# Swapping side chains on a nanobody against a STAS/SEC14 domain

The surface this nanobody covers lies where a helix meets several strands in a STAS/SEC14 domain-containing protein from a Gemmatimonadota bacterium. Valines and leucines form a nonpolar patch beside a tryptophan, with acidic residues and arginines around the edge. All structures and binding effects described here are computed, not measured, and could be mistaken.

The target sequence: MPFVTIYRPDGVFLGTGSGVITAEQWIEEAKKLYADPRFVEPTRVLWDLRDATFEWPGTSLDAEVEFVRPERTQGRGRVATVVSTDLAFGVGRMFALKASQLEFEARVFREWAPAVEWIEEEF

The starting nanobody: QVQLVESVGGLVQPGDSLRLSCAASGPTDMIIGMAWFRQVPGKEREFVSHISRDGKTNYADSVEGRFTISRDSAKRTVYLQMNTLAPEDTAAYYCAARYLSLKSYRNPELYDSWGQGTLVTVSS

In silico complex, binder last:
Amino acid sequence: MPFVTIYRPDGVFLGTGSGVITAEQWIEEAKKLYADPRFVEPTRVLWDLRDATFEWPGTSLDAEVEFVRPERTQGRGRVATVVSTDLAFGVGRMFALKASQLEFEARVFREWAPAVEWIEEEF
Amino acid sequence: QVQLVESVGGLVQPGDSLRLSCAASGPTDMIIGMAWFRQVPGKEREFVSHISRDGKTNYADSVEGRFTISRDSAKRTVYLQMNTLAPEDTAAYYCAARYLSLKSYRNPELYDSWGQGTLVTVSS
Repeated sequence: MPFVTIYRPDGVFLGTGSGVITAEQWIEEAKKLYADPRFVEPTRVLWDLRDATFEWPGTSLDAEVEFVRPERTQGRGRVATVVSTDLAFGVGRMFALKASQLEFEARVFREWAPAVEWIEEEF
Repeated sequence: QVQLVESVGGLVQPGDSLRLSCAASGPTDMIIGMAWFRQVPGKEREFVSHISRDGKTNYADSVEGRFTISRDSAKRTVYLQMNTLAPEDTAAYYCAARYLSLKSYRNPELYDSWGQGTLVTVSS
């Protein structure tokens, strides 16, 4: 199990991922998050994936964006992902561009503190 | 996961000083603040002191002027210098680290990693 997530008393979902992560594993973890009854807008999700490496099979990022369209939310949300590799950063940047069409914000970071600052900004 | 290890506490006399340390290991760049809390058996953890990542410090009224929190960023270690100790300072002292919630440093519920605690006893 490469993922651990917790729901914090301040309303932030905090996740950690490690090891080799496939697109399928990431999608399945995101589905669990969106199904959590505490996942209500405005949502704040922060992922530490710096110990993870991503094996994307070359299939479309469009499939990833389509599945992450939140069925429960029409509104504000922020997903910050902290990564350490150029591949993961590039994938995160592409996801963020596609996610902007879904009326929530996604950003990728290389450092924890800036990600926290952004996640904690007022909407 | 960040791990925190406190130094050994002690038994001291009123008016004595004692210095506690807390060494952090693991993904320590996740730490945006560190704090000391204390707890007397049967009571809730009480805020003692906090230091933010940028070096700002905060103190509970009961210890301000007597206790000083400081940090050695190179060693990922936080210290609590406790001066003019009194019997009411007797407690288990806990080091804690938080990864989020820059505004809520006094609330123990919002700390993400905790040490196991170290006992400080001030004779009465």

Numbering runs sequentially along each chain, without an antibody numbering scheme. Of the binder's three recognition loops, CDR3 supplies most of the starting interface. Its L100 rests against target R8, V12, L14, L46 and V116, flanked by binder Y99, S101 and L102. In CDR1, D29 forms a salt bridge with target R50, and M30 lies against target W112. Each trial makes one swap in the current lead, the best design so far.

## Trial 1: M to E at position 30

Swapping M to E at position 30 is predicted to be strongly deleterious. The methionine rests on target W112 and makes a backbone hydrogen bond to it, whereas the glutamate variant cannot be placed reliably. Losing a nonpolar contact while bringing negative charge near target D48 may be responsible.

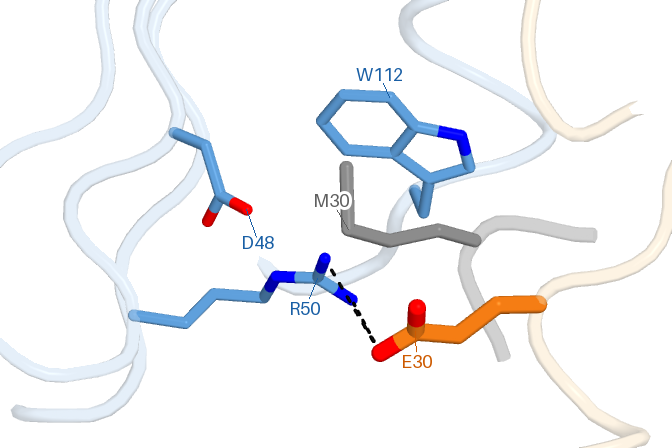
M to E at position 30 near target D48, R50 and W112, with the old side chain gray, the new one orange and target residues blue. Each close-up shows one of several predicted models, with close polar atoms joined by dashes; a bond that most other predictions lack is treated as absent in the text.

## Trial 2: K to F at position 103

K to F at position 103, in CDR3, comes out far behind in the prediction, so the starting design remains the current lead. The lysine only grazes target E122, yet phenylalanine leaves the binding arrangement uncertain. So faint a contact explains little, though lysine may suit this acidic edge better than an oily ring.

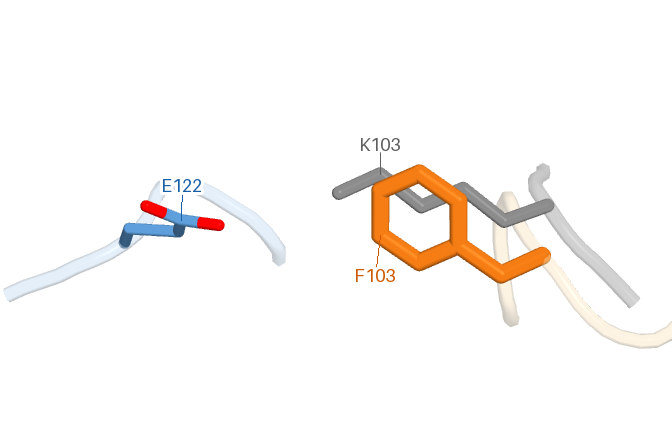
K to F at position 103, beside target E122.

## Trial 3: M to R at position 30

M to R at position 30 is predicted to be beneficial and joins the current lead. Arginine keeps methionine's packing and backbone hydrogen bond with target W112. It adds a hydrogen bond to target T16 and lies against target D48, forming a salt bridge.

Arginine's hydrocarbon stem can stand in for methionine while its charged tip reaches polar partners. These gains apparently outweigh the nearby positive charge of target R50.

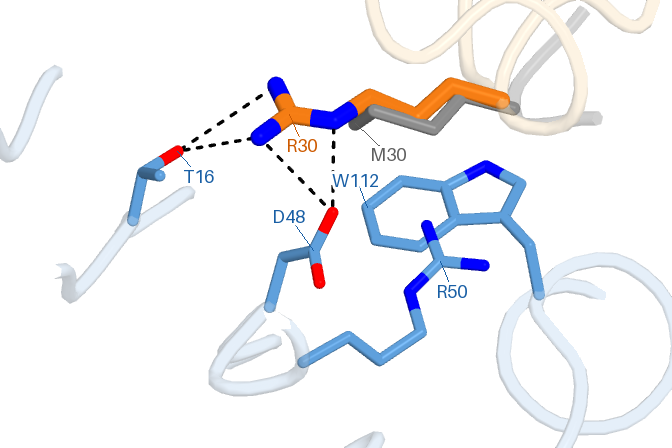
M to R at position 30, among target T16, D48, R50 and W112.

## Trial 4: R to Y at position 53

With R to Y at position 53, in CDR2, the design is superior by the score and becomes the current lead, retaining R30. The old arginine has no lasting contact with the target. Tyrosine reaches the target helix, resting on A113 and hydrogen bonding to E117, as a ring tipped with a hydroxyl is equipped to do.

Binder I32 and L102 also gain contact with target V116, and L102 with target E117, suggesting that the loops settle more closely around the helix.

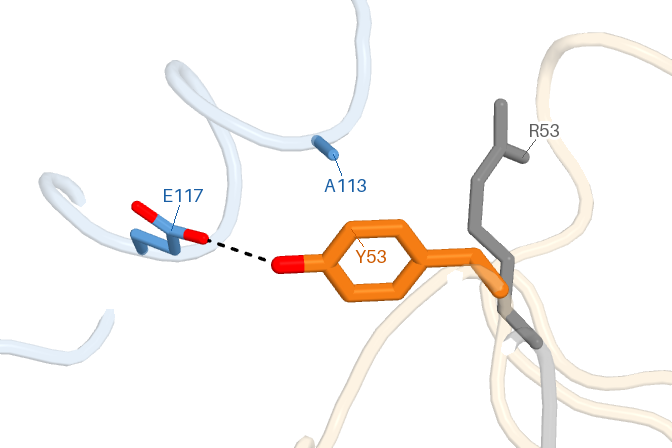
R to Y at position 53, with target A113 and E117.

## Trial 5: L to I at position 100

L to I at position 100 is predicted to be very harmful. Isoleucine meets the same target residues as leucine (R8, V12, L14, L46 and V116), and binder I32 even gains contact with target A113. The contacts therefore do not explain the result. Branching closer to the backbone may fit the patch less comfortably.

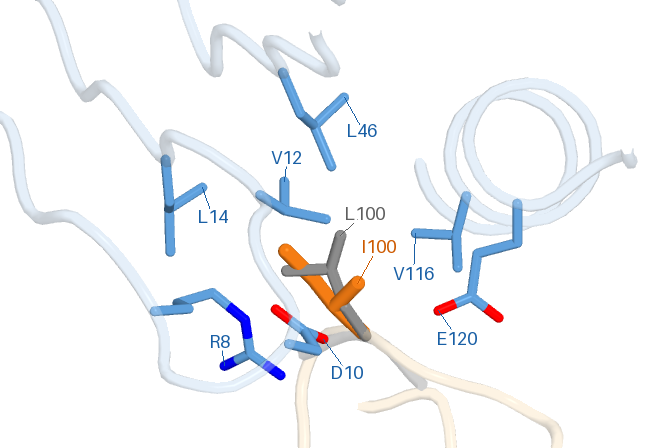
L to I at position 100, with target residues including V12, L14, L46 and V116.

## Trial 6: Y to N at position 99

The design with Y to N at position 99 is much less likely to bind, by the model. Asparagine preserves the backbone hydrogen bond to target W112 but loses tyrosine's packing against it, and binder S101 loses its hydrogen bond to target R8. A small amide probably cannot replace the broad aromatic surface.

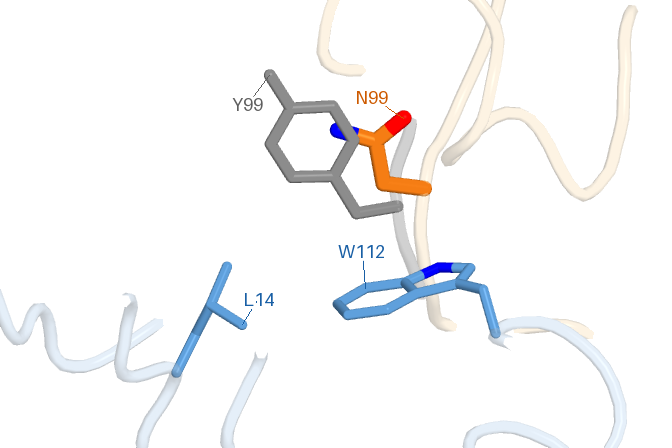
Y to N at position 99, near target L14 and W112.

## Trial 7: Y to S at position 53

Y to S at position 53 is inferior to the current lead by the score. Tyrosine's contacts with target A113 and E117 disappear, along with the helix contacts that binder I32 and L102 gain in trial 4. Serine also carries a hydroxyl, but seems too short to deliver it.

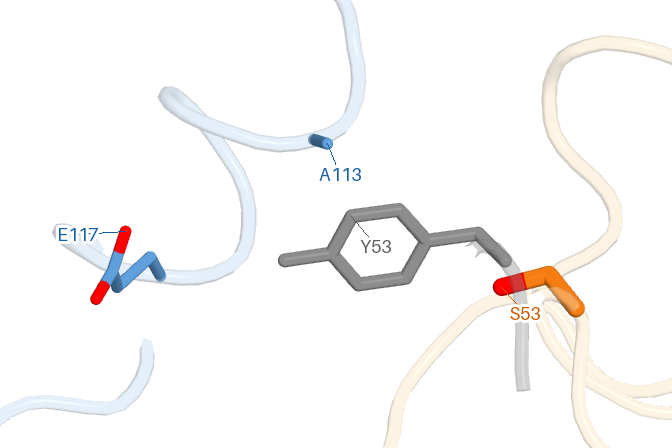
Y to S at position 53, with target A113 and E117.

## Trial 8: Y to L at position 99

The prediction puts Y to L at position 99 far behind. Where tyrosine lies against target W112, leucine yields no dependable model of the complex. Taken with the asparagine result, this suggests that the ring's size and shape matter, and that nonpolar character alone is insufficient.

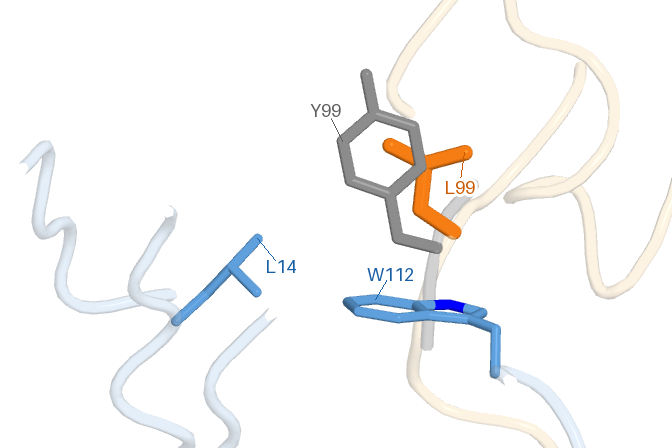
Y to L at position 99, near target L14 and W112.

## Trial 9: L to R at position 110

L to R at position 110, late in CDR3, is predicted to be highly deleterious. In the current lead, leucine covers P9 and D10 in a target loop and makes a backbone hydrogen bond to target R8. Arginine retains only the D10 packing and forms no salt bridge there.

Binder Y99, L100 and S101 also lose their packing on W112, packing on L14 and hydrogen bond to R8 of the target, respectively. The swap may shift much of CDR3.

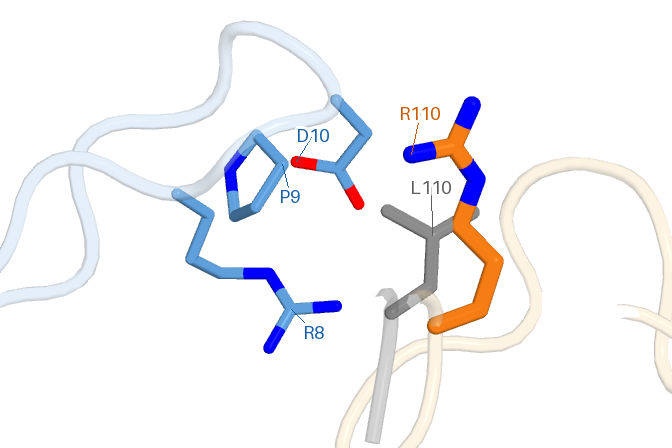
L to R at position 110, beside target R8, P9 and D10.

## Trial 10: L to W at position 110

By the score, L to W at position 110 is far inferior. Leucine's contacts with target R8, P9 and D10 give way to a complex too uncertain to interpret. Tryptophan may be too bulky here, and the two swaps together suggest that a compact nonpolar side chain suits this loop.

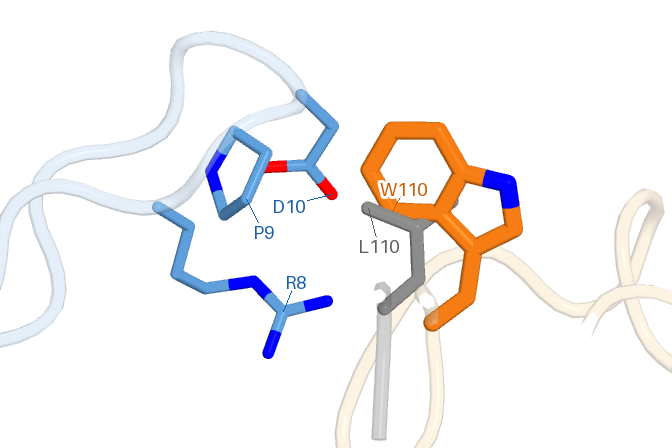
L to W at position 110, beside target R8, P9 and D10.

## Trial 11: R to K at position 98

R to K at position 98 comes out ahead in the prediction and is carried forward with R30 and Y53. Neither residue makes steady contact with the target, so the interface offers no direct explanation. Lysine keeps the positive charge with a smaller tip, which might help CDR3 adopt its bound shape.

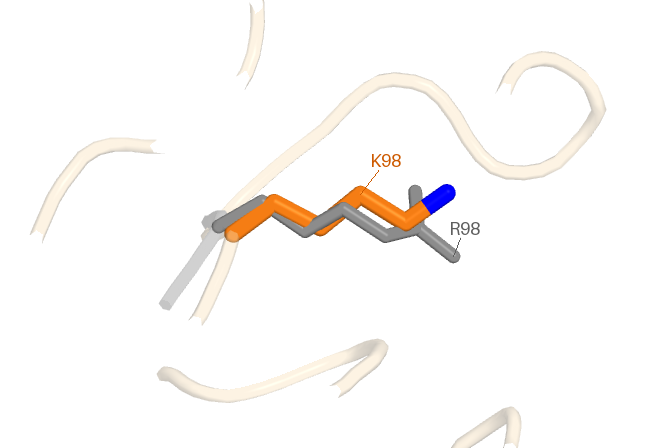
R to K at position 98, with no target residue near enough to draw.

## Trial 12: S to T at position 101

S to T at position 101 makes binding much less likely, by the model. Threonine keeps serine's hydrogen bonds to target R8 and D10 and the backbone bond to target E120. However, binder Y99 no longer packs against target W112, and binder L110 loses its backbone bond to target R8. Accommodating the extra methyl group may displace other parts of the loop.

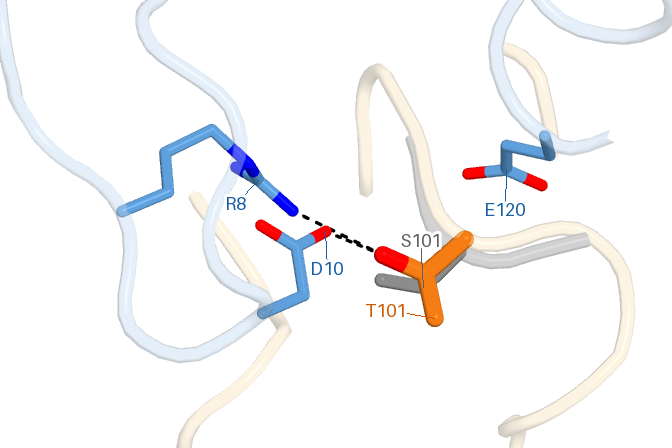
S to T at position 101, among target R8, D10 and E120.

## Trial 13: Y to R at position 99

Y to R at position 99 is predicted to be severely harmful. With tyrosine's ring gone from beside target W112, no trustworthy placement emerges. Arginine has ample length, but its flexible, charged side chain appears no more able than asparagine or leucine to replace the ring.

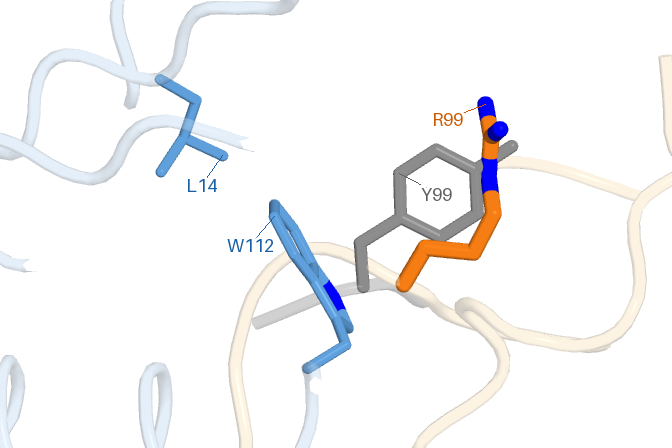
Y to R at position 99, near target L14 and W112.

## Trial 14: Y to T at position 53

Y to T at position 53 falls far behind the current lead in the prediction. Threonine sustains neither of tyrosine's contacts with target A113 and E117, and binder L110 loses its backbone bond to target R8. As with serine, insufficient reach is a plausible cause.

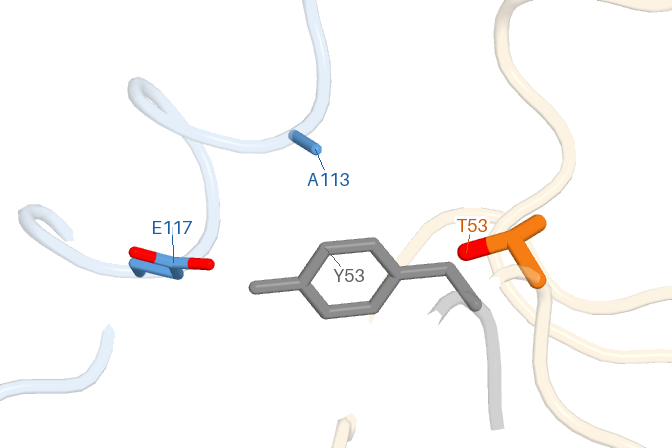
Y to T at position 53, with target A113 and E117.

## Trial 15: L to G at position 100

L to G at position 100 is greatly inferior by the score. Leucine covers the nonpolar patch, while glycine merely brushes target R8, D10, V116 and E120. Packing is also lost between binder R30 and target D48 and between binder Y99 and target W112, as is the bond from binder S101 to target R8.

Binder S101 and K103 gain hydrogen bonds to target E120, but these apparently cannot compensate for leaving the patch unfilled.

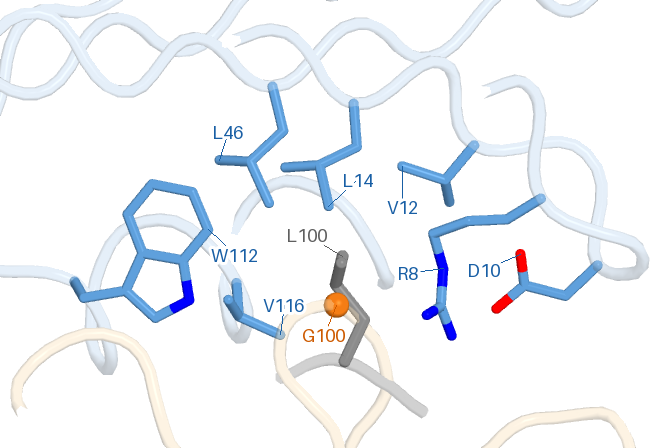
L to G at position 100, with target residues including V12, L14, L46 and V116.

## Trial 16: L to W at position 100

A large deleterious effect is predicted for L to W at position 100. Tryptophan loses leucine's contact with target L14 and spreads onto D10, I119 and E120, hydrogen bonding to D10. Binder S101 and K103 gain contacts with target E120, but S101 loses its bonds to target R8 and D10, and binder Y99 stops packing against target W112.

The large ring seems to disturb its neighbours. Touching more residues need not mean a better fit.

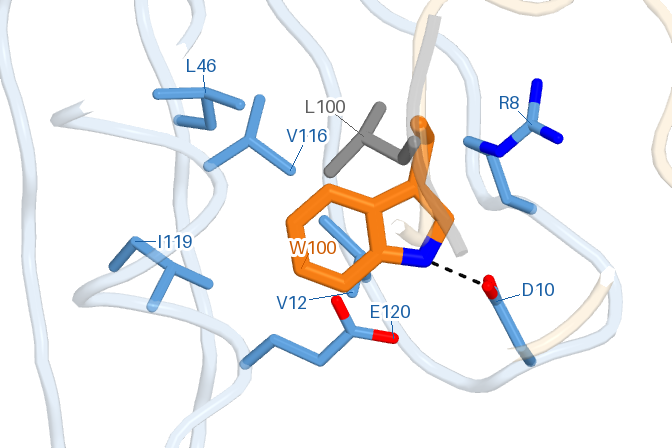
L to W at position 100, with target residues including R8, D10, V116, I119 and E120.

## Trial 17: L to Y at position 102

L to Y at position 102 comes out behind in the prediction. Tyrosine preserves the packing against target E117 and E120 and the backbone bond to E120, but loses leucine's contact with target V116. Binder L110 also slips off target P9. Leucine probably fits the nonpolar part of the helix more closely.

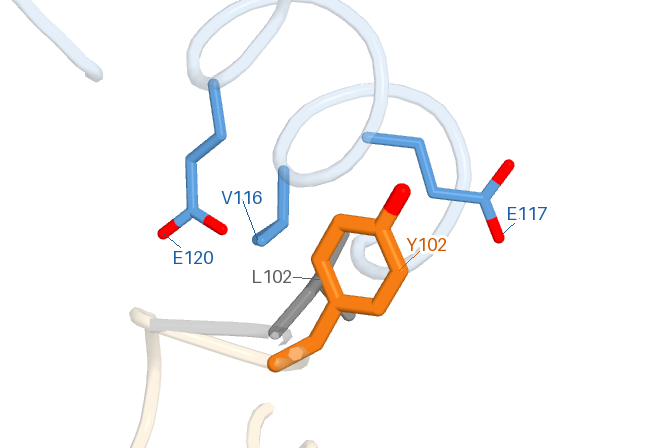
L to Y at position 102, along target V116, E117 and E120.

## The final design

The best design combines M to R at position 30, R to Y at position 53 and R to K at position 98. It is far superior to the start by the score, and its modelled interface carries moderate confidence.

The final sequence: QVQLVESVGGLVQPGDSLRLSCAASGPTDRIIGMAWFRQVPGKEREFVSHISYDGKTNYADSVEGRFTISRDSAKRTVYLQMNTLAPEDTAAYYCAAKYLSLKSYRNPELYDSWGQGTLVTVSS

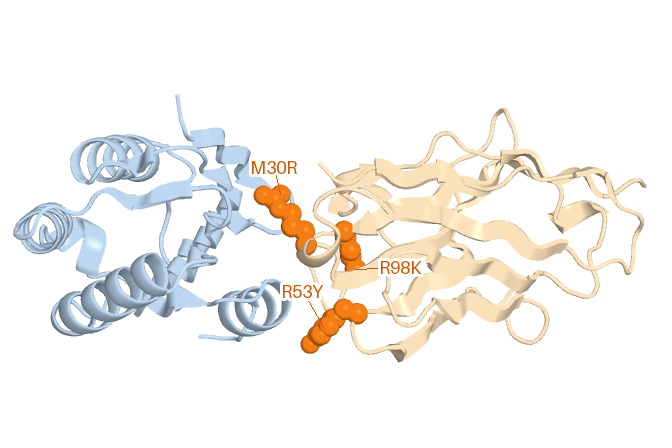
The whole final complex, with the target pale blue, the binder pale orange and side chains that differ from the start as orange spheres.

## What this target wants from a binder

The predictions favor a closely fitted CDR3. Leucine at binder position 100 suits the patch of target V12, L14, L46 and V116, tyrosine at 99 lies against target W112, and a small serine at 101 bonds to target R8 and D10. Leucines at 102 and 110 cover the target's helix and loop, respectively.

Around this core, they favor a long, positive arginine at binder position 30 to reach target D48, and a tyrosine at 53 to span target A113 and E117. Lysine is preferred to arginine at 98 and to phenylalanine at 103, for unclear reasons. Binder D29 and D112 form salt bridges with target R50 and R8, although no swap tests them.

The predictions disfavor an acid at binder position 30, short side chains at 53, loss of the ring at 99, and larger replacements for the interface leucines. At 100 and 101, they argue against even conservative swaps, since moving or adding a single methyl group brings a large predicted loss.